Interviewer: How does an antibody grip a small protein whose surface mixes arginines, acidic residues and aromatic rings? Charges need partners if they are to leave water, while rings favor close nonpolar company. Here the target is a MarR family transcriptional regulator from Actinomycetes, possibly just one domain of it.

The target sequence is: MDTDERRLTTKEAAAAAGMTPGGWRSMVSRGSGPLPDGRYDERTPWWYESTVQRFKASRRSRGRPRKAE

The starting antibody Fv, numbered sequentially along each chain, is: VH: QVQLQESGPGLVKPSETLSLTCTVSGYSISRNDDFGWIRQPPGKGLEWIGSIFLKTITYYNPSLKTRVTISVDTSKNQFSLKLSSVTAADTAVYYCARILVIVTRGRRFNDDIFDIWGQGTMVTVSS VL: QSALTQPPSASGSPGQSVTISCTGTSSNVGGGYGVSWYQQHPGKAPKLMIYEDSKRESGVPDRFSGSKSGNTASLTVSGLQAEDEADYYCSSYTRSGIFVFGGGTKLTVL

Structure prediction before any mutation:
């Protein structure tokens, strides 16, 4: 069971990080967010849940997102 | 141990909707399970119909996409295919299959494979 | 058109090698997408043999090998045996998430 880890869509990754989907997409496109772990097509990235959690942990020392949308 | 089994009517009338169900046994479908439908007209090659990822992300063969719906029902441990407005050209053996999403560093996209197949079910479209 | 092109048939004698080609475009085979190969015996469901161009699925004999150069992938069956007589399909994805199979190649063992 090498990769049973939950794969998150943009919407789910954003929610897990306390952000709106648009904010998440913008942050990732600017290179400020975690690189996607894979893509279903050129416009449909996904992240492992652990990738988003590690990103959240690394950002707590600077402040966390104030609202989700 | 893991098995997929197609079920549904073997005969469908023209203009009606072909409806098939694939029952998964050997484990319980979770959100992170991915599936596809493939068909094969008699004496012809394999044709991908569509795939569903994470219960909600669908991709359909462009030649069929206005007529195809694929869905997952975790409470019944099943996923399904509906193909509307059928004609004789839709006569085929229909296979359900499980998708394994393969992540390889350095690839731009996933490399998805059909690792487990049902035995197939013949559907004839005839009046 | 965007389908993957395979020769309709191929043949070889026992013990020989046969190579089956699968030609696509820069939008699929040549676009950094992995090519897979499926074997289908008459009346049976397809079986995955090769994935990611050259990786063998578990239980597949090492006389089956895959490769890719440019827009063309190849399946080579060496040490040909009678049970290798089957239809073989290549497959790939496109950038839009659309999956395609090749037209299939009937391999005959003479």
């Amino acid at each position: 069971m090498d990769t049973d880890e939950r794969r998150l869509t943009t919407k789910e990754a954003a929610a897990a990080a306390g952000m709106t989907p648009g904010g998440w997409r913008s942050m990732v496109s600017r290179g400020s967010g975690p690189l996607p772990d894979g893509r279903y097509d050129e416009r449909t990235p996904w992240w492992y849940e652990s990738t988003v959690q590690r990103f959240k942990a690394s950002r707590r020392s600077r402040g966390r997102p104030r609202k989700a949308e | 141990q893991v098995q997929l089994q197609e079920s549904g009517p073997g005969l469908v009338k023209p203009s009606e909707t072909l409806s098939l169900t694939c029952t998964v046994s050997g484990y319980s479908i979770s959100r992170n399970d991915d599936f596809g439908w493939i068909r094969q007209p008699p004496g012809k090659g394999l044709e991908w119909i569509g795939s569903i990822f994470l219960k909600t992300i669908t991709y359909y063969n462009p030649s069929l996409k206005t007529r195809v719906t694929i869905s997952v029902d975790t409470s019944k441990n099943q996923f399904s295919l509906k193909l509307s407005s059928v004609t004789a050209a839709d006569t085929a053996v229909y296979y359900c299959a499980r998708i394994l999403v393969i992540v390889t560093r350095g690839r731009r996209f996933n490399d998805d494979i059909f690792d487990i197949w049902g035995q197939g079910t013949m559907v004839t479209v005839s009046s | 058109q965007s389908a993957l092109t395979q020769p309709p048939s191929a043949s070889g004698s026992p013990g020989q090698s046969v190579t089956i080609s699968c030609t696509g475009t820069s939008s699929n085979v040549g676009g950094g997408y992995g090519v897979s190969w499926y074997q289908q015996h008459p009346g049976k469901a397809p079986k995955l043999m090769i994935y990611e161009d050259s990786k063998r699925e578990s239980g597949v004999p090492d006389r089956f090998s895959g490769s890719k150069s440019g827009n063309t992938a190849s399946l080579t069956v060496s040490g040909l045996q009678a049970e290798d007589e089957a239809d073989y399909y290549c497959s790939s994805y496109t950038r839009s998430g659309i999956f395609v199979f090749g037209g299939g190649t009937k391999l005959t063992v003479l």

Designer: The structures and the effects on binding are all a model's estimates, plausible perhaps, but never measured. The starting Fv has no dependable placement on the target. It serves as the reference, meaning the best design so far, on which each round builds and against which it is judged.

Interviewer: What comes of heavy N32E + heavy L54T + heavy V101E?

Designer: The combination is predicted to impair binding. It adds an acid to each of CDR-H1 and CDR-H3 and makes a CDR-H2 side chain smaller and more polar. Neither design settles into a reliable pose, so no contact explains the result, and the reference stays.

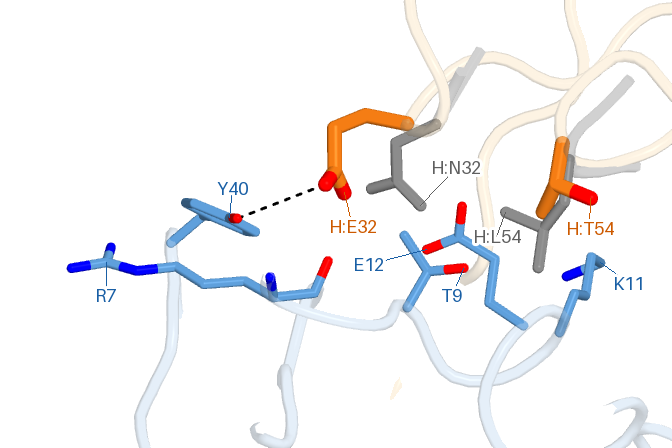
Heavy N32E and heavy L54T near target R7, E12 and Y40, with the old binder overlaid on the new pose, old side chains gray, new ones orange and target residues blue. Only one of the repeated predictions is pictured each time, with dashes for its possible hydrogen bonds; the discussion ignores those that don't recur across predictions.

Interviewer: And heavy F109E alone?

Designer: That is expected to hurt. A ring in CDR-H3 becomes a carboxylate, which might seem to suit an arginine-rich target, but the pose stays uncertain and no partner can be assigned.

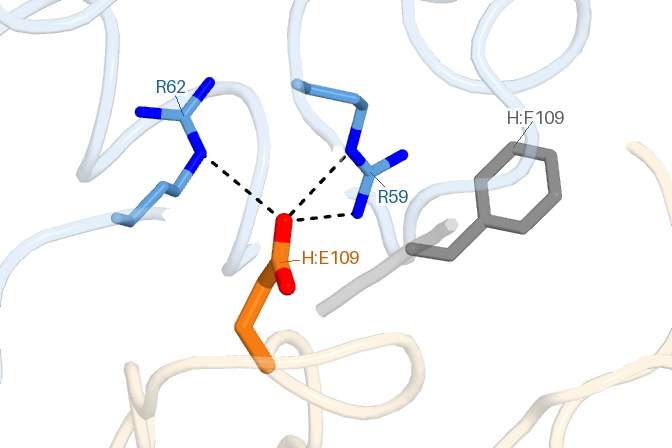
Heavy F109E near target R59 and R62, with the old binder overlaid on the new pose.

Interviewer: What about heavy F109L, at the same position?

Designer: By the model, this variant is less likely to bind. Leucine keeps the hydrophobic character without the ring. With no trustworthy placement, I cannot say why it falls short, and the phenylalanine stays.

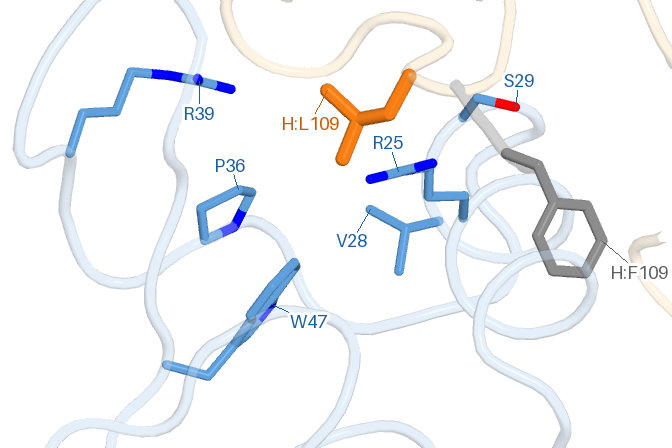
Heavy F109L near target R25, V28 and W47, with the old binder overlaid on the new pose.

Interviewer: How does heavy L54D + light R95S fare?

Designer: The modelled interface deteriorates. Both substitutions make the binder more negative, one by adding an acid to CDR-H2, the other by removing a base from CDR-L3. That shift yields no definite pose, and both are dropped.

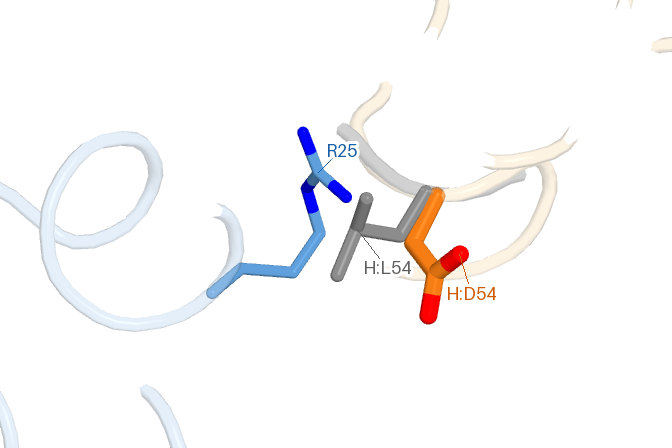
Heavy L54D near target R25, with the old binder overlaid on the new pose.

Interviewer: Take heavy Y59F + light G97N.

Designer: The pair is expected to hurt. CDR-H2 loses a hydroxyl, and a flexible CDR-L3 glycine gains an amide side chain. The placement remains doubtful, and their effects cannot be separated.

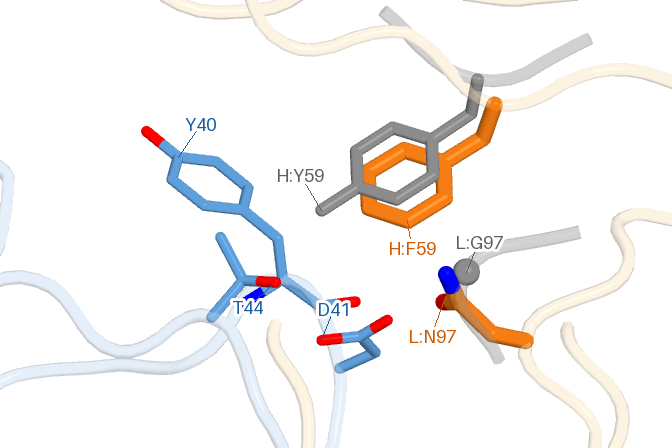
Heavy Y59F and light G97N near target Y40, D41 and T44.

Interviewer: What does heavy F53T do?

Designer: It is predicted to impair binding. A broad aromatic face in CDR-H2 gives way to a small polar group, though there are no reliable contacts to show what that costs. The reference is unchanged.

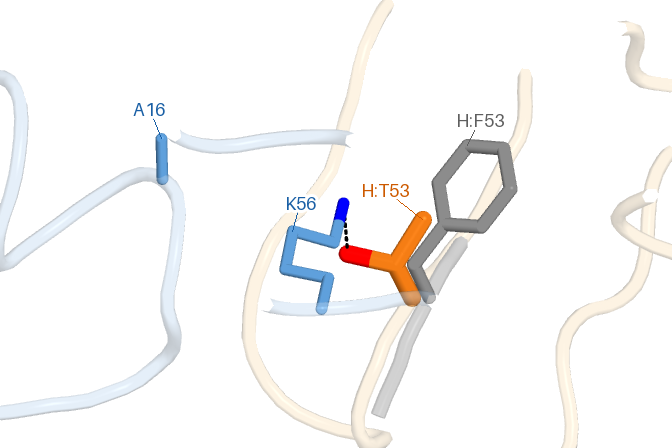
Heavy F53T near target A16 and K56, with the old binder overlaid on the new pose.

Interviewer: And heavy N32E + heavy Y59F + light R95G?

Designer: This design is less likely to bind, according to the model. It combines two earlier heavy substitutions with removal of the CDR-L3 arginine side chain. The Fv still finds no convincing position, so the cause is open.

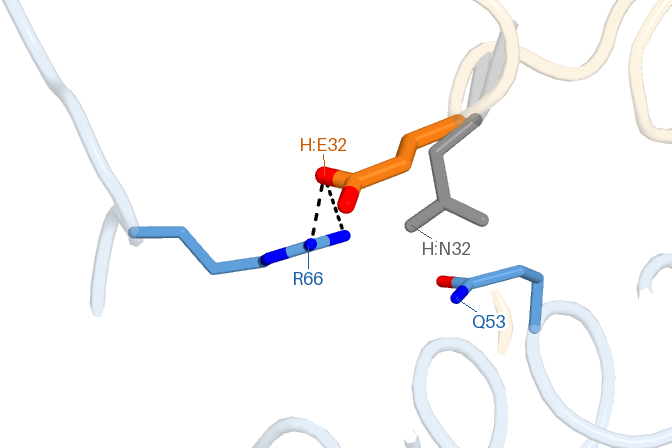
Heavy N32E near target Q53 and R66, with the old binder overlaid on the new pose.

Interviewer: What happens with heavy R31Y + heavy N32W?

Designer: The modelled interface deteriorates. Two large rings replace polar side chains in CDR-H1. Aromatics are common in antibody binding sites, but these produce no settled pose, and the starting design remains the reference.

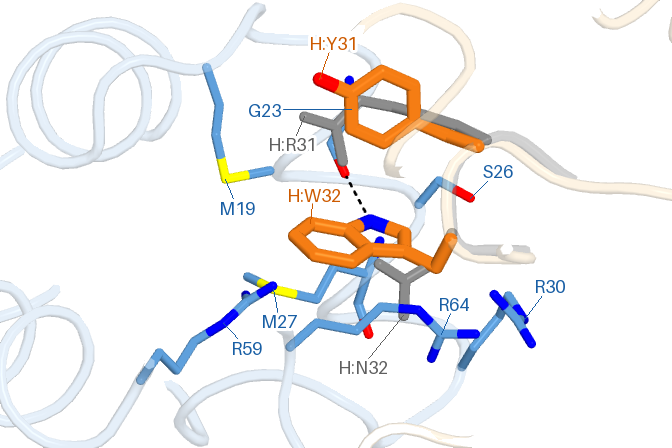
Heavy R31Y and heavy N32W near target M19, M27 and R30, with the old binder overlaid on the new pose.

Interviewer: How about heavy N32E + heavy Y59F + heavy D112F?

Designer: The modelled interface improves greatly, and this becomes the reference. There is now a credible pose. Heavy E32 lies against target R6 and makes hydrogen bonds with target R7, one from its own backbone and one to the arginine's backbone. Heavy F59 rests against target Y40 and D41, and heavy F112, in CDR-H3, also meets target Y40.

The two phenylalanines thus flank a tyrosine on a target strand, where a ring plausibly fits better than the old aspartate. It is tempting to credit heavy D112F, since the other two appeared in round seven. But that round also removed light R95, which here forms a salt bridge with target E42, so the credit stays with the trio.

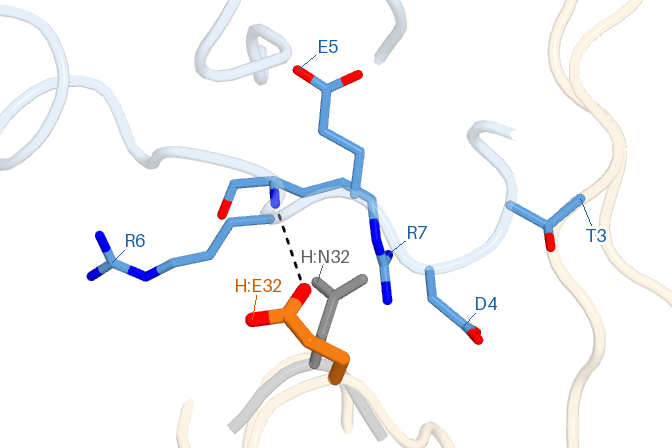
Heavy N32E beside target E5, R6 and R7.

Interviewer: From there, what of heavy R31P + heavy E32D + light S96R?

Designer: That is expected to hurt badly. Heavy R31, though close to the like charge of target R6, makes a salt bridge with target E12 and a hydrogen bond to the backbone of target R7. Proline keeps neither. Heavy D32 still touches target R6 and keeps its own backbone's hydrogen bond, but loses the one to the target R7 backbone, perhaps because it is shorter. Heavy L54 also loses contact with target R7.

Light S96 only grazes target D41, whereas the new arginine pairs with target E42. Yet light R95 loses its bridge to that same glutamate, so one ion pair merely replaces another. Heavy I57 gains contact with target T44, but I infer that the losses around target R7 outweigh it. None of the three is kept.

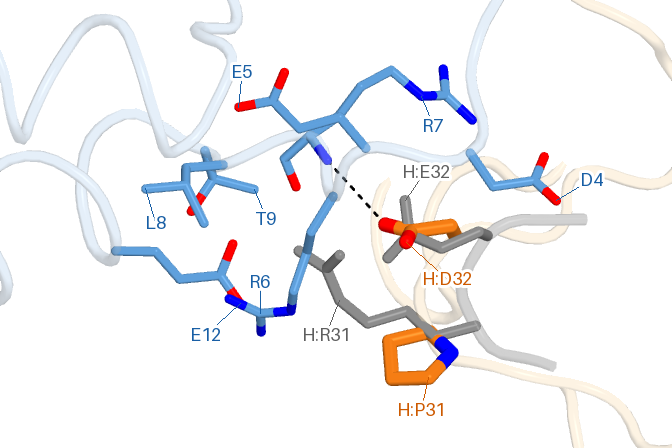
Heavy R31P and heavy E32D beside target R6, R7 and E12.

Interviewer: What does heavy V101I give?

Designer: It is predicted to improve binding, and it joins the reference. The valine in CDR-H3 just brushes target R7 and W46, while isoleucine, one carbon larger, sits firmly against target R7. Arginine has a long nonpolar stem, which can suit a hydrophobic neighbor. Elsewhere, heavy I57 meets target T44 and heavy N110 gains a hydrogen bond to the backbone of target D37, suggesting a better fit overall.

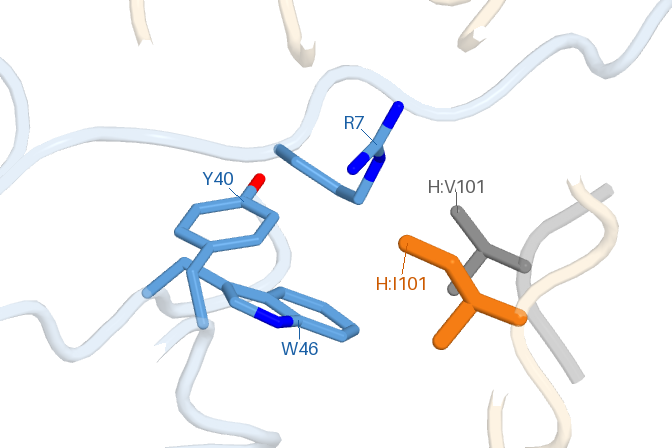
Heavy V101I with target R7, Y40 and W46.

Interviewer: And light G97L?

Designer: The modelled interface deteriorates. The glycine makes only glancing contact with target Y40 and D41. Leucine reaches target R54 instead, and the pose shifts. Heavy I57 leaves target T44, and two hydrogen bonds to the target backbone vanish, from heavy N110 to D37 and from light Y93 to Y40. The bulk probably does not fit the existing arrangement, so glycine stays.

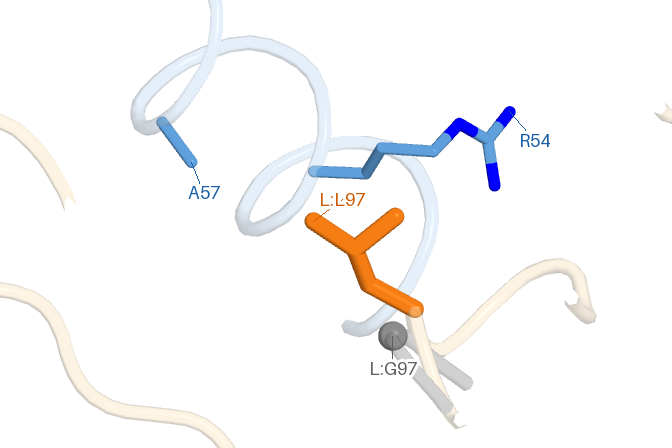
Light G97L near target R54 and A57, with the old binder overlaid on the new pose.

Interviewer: What is the outcome for heavy Y27F + heavy I101V + light R95P?

Designer: They are predicted to impair binding and are set aside. Heavy position 27 has no consistent target contact with either ring. Valine at heavy 101 leans on target W46 rather than R7, and heavy I57 loses target T44, undoing part of round eleven's gain. Light P95 keeps the contact and the backbone-to-backbone hydrogen bond with target E42, but cannot form the salt bridge. Any of these losses could contribute.

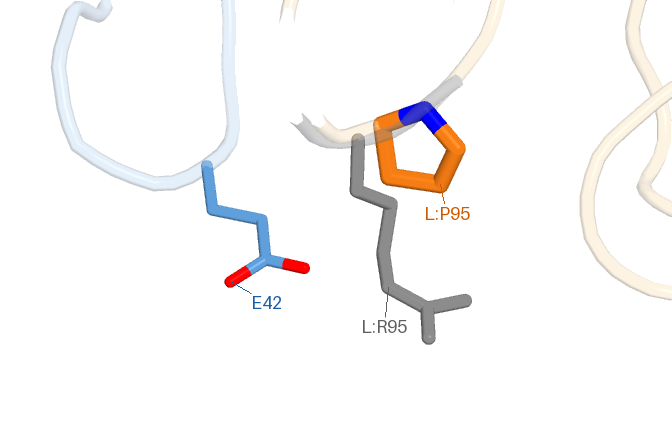
Light R95P beside target E42.

Interviewer: How does heavy I57V fare?

Designer: By the model, it is far less likely to bind. The isoleucine in CDR-H2 nestles against target Y40 and T44, and with valine the whole pose becomes unreliable. This single substitution removes just one carbon, which suggests that the side chain's reach matters here. The isoleucine stays.

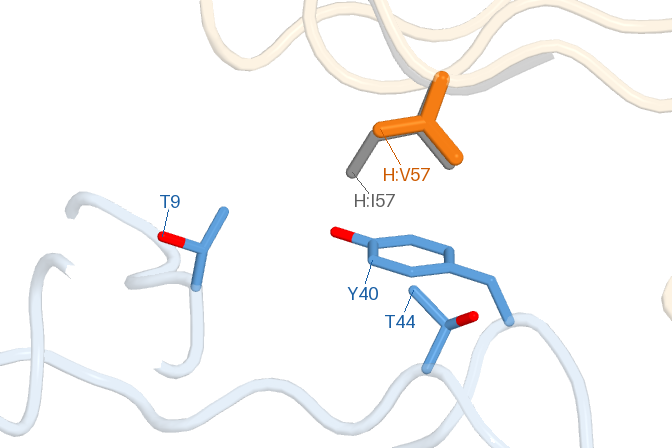
Heavy I57V near target T9, Y40 and T44, with the variant overlaid on the earlier design's pose.

Interviewer: What about heavy F109N + light I98E?

Designer: The pair is expected to help, and it becomes the reference. Neither position touches the target consistently, before or after, and heavy V103 actually loses its contact with target Y48, so the contacts do not explain the gain. Both substitutions replace hydrophobic groups with polar ones, which might affect how the loops sit. Glutamate and leucine at heavy 109 were unfavorable earlier, but in a design without a settled pose, so no simple rule follows.

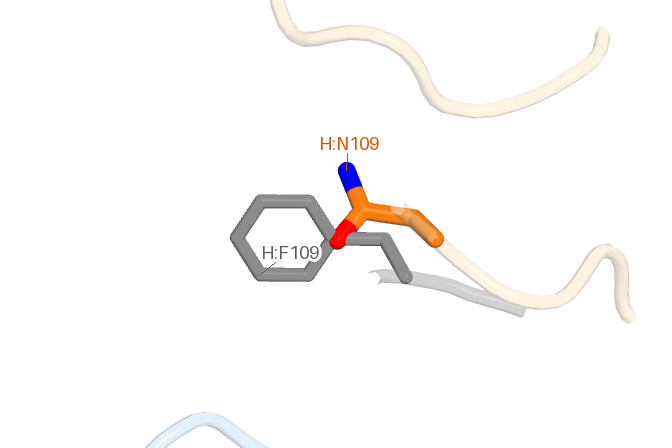
Heavy F109N, with no target residue close enough to be drawn.

Interviewer: And heavy R31D + heavy F59V + heavy I101D?

Designer: The modelled interface deteriorates sharply, leaving no dependable pose. In the reference, heavy R31 bridges to target E12, heavy F59 covers target Y40 and D41, and heavy I101 touches both target R7 and Y40. Aspartate at heavy 31 might suit target R6, but would face the like charge of target E12. Valine gives up a ring, and aspartate at heavy 101 puts charge into a nonpolar contact. Each is a plausible cause, and none is kept.

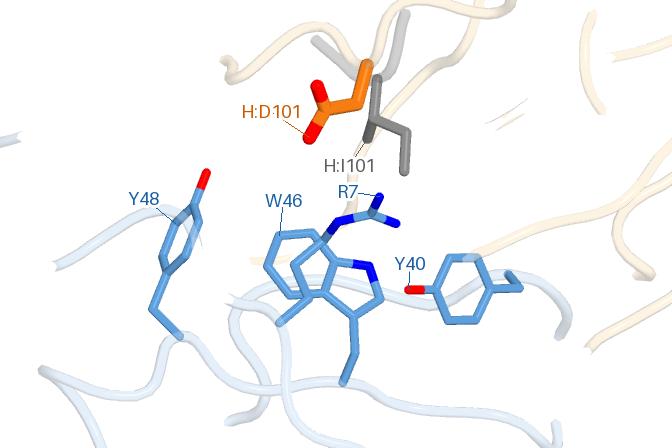
Heavy I101D near target R7, Y40 and W46, with the variant overlaid on the earlier design's pose.

Interviewer: What comes of heavy I101T + light Y93G?

Designer: These are predicted to impair binding severely, and the placement again becomes uncertain. Threonine is smaller and more polar than the isoleucine lying against target R7 and Y40. Light Y93 both touches target Y40 and hydrogen-bonds to its backbone, and glycine has no side chain for either job. Both probably strip support from the same tyrosine, though their shares are unknown. The reference stands.

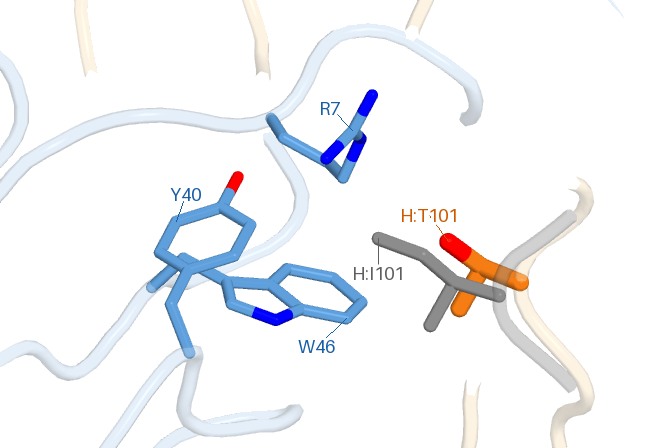
Heavy I101T near target R7, Y40 and W46, with the variant overlaid on the earlier design's pose.

Interviewer: Which design is best overall?

Designer: The one from round fifteen, carrying heavy N32E + heavy Y59F + heavy V101I + heavy F109N + heavy D112F + light I98E. The model is confident of its interface and finds it far more likely to bind than the start.

Its sequence is: VH: QVQLQESGPGLVKPSETLSLTCTVSGYSISREDDFGWIRQPPGKGLEWIGSIFLKTITFYNPSLKTRVTISVDTSKNQFSLKLSSVTAADTAVYYCARILIIVTRGRRNNDFIFDIWGQGTMVTVSS VL: QSALTQPPSASGSPGQSVTISCTGTSSNVGGGYGVSWYQQHPGKAPKLMIYEDSKRESGVPDRFSGSKSGNTASLTVSGLQAEDEADYYCSSYTRSGEFVFGGGTKLTVL

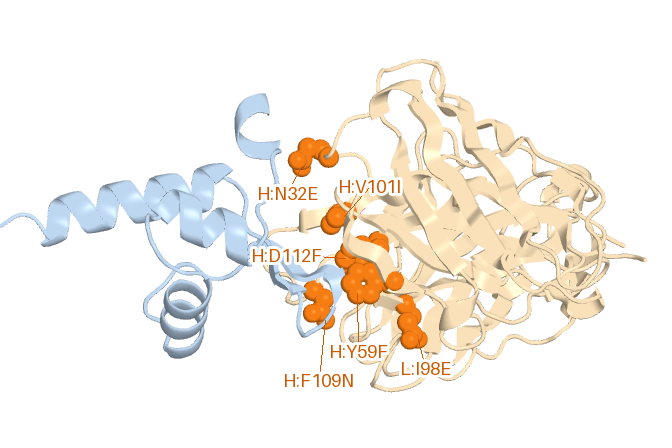
The whole final complex, with the target pale blue, the binder pale orange and the side chains that differ from the start shown as orange spheres.

Interviewer: So what does this target want from a binder?

Designer: The predictions favor a hydrophobic, largely aromatic enclosure for target Y40, made of heavy F53, L54, I57, F59, I101 and F112 together with light Y93. Isoleucine is preferred to valine at heavy 57 and 101, the best evidence coming from single substitutions. Beside that cluster, heavy V103 rests on target W46.

Around target R7, they favor a mix of chemistries: heavy L54 and I101 for nonpolar contact, heavy D34 for a salt bridge, and heavy E32 and R31 for hydrogen bonds to its backbone, with heavy R31 also pairing with target E12. Heavy N110 supplies hydrogen bonds to the backbone of target D37 and R39. Light R95 holds target E42 through close contact and a backbone hydrogen bond, although its salt bridge is absent from the final model.

They argue against bulk at light 97 and against shrinking or charging the side chains around target Y40. With less certainty, since those substitutions came in groups, they also disfavor giving up the arginine at heavy 31 or shortening the glutamate at heavy 32.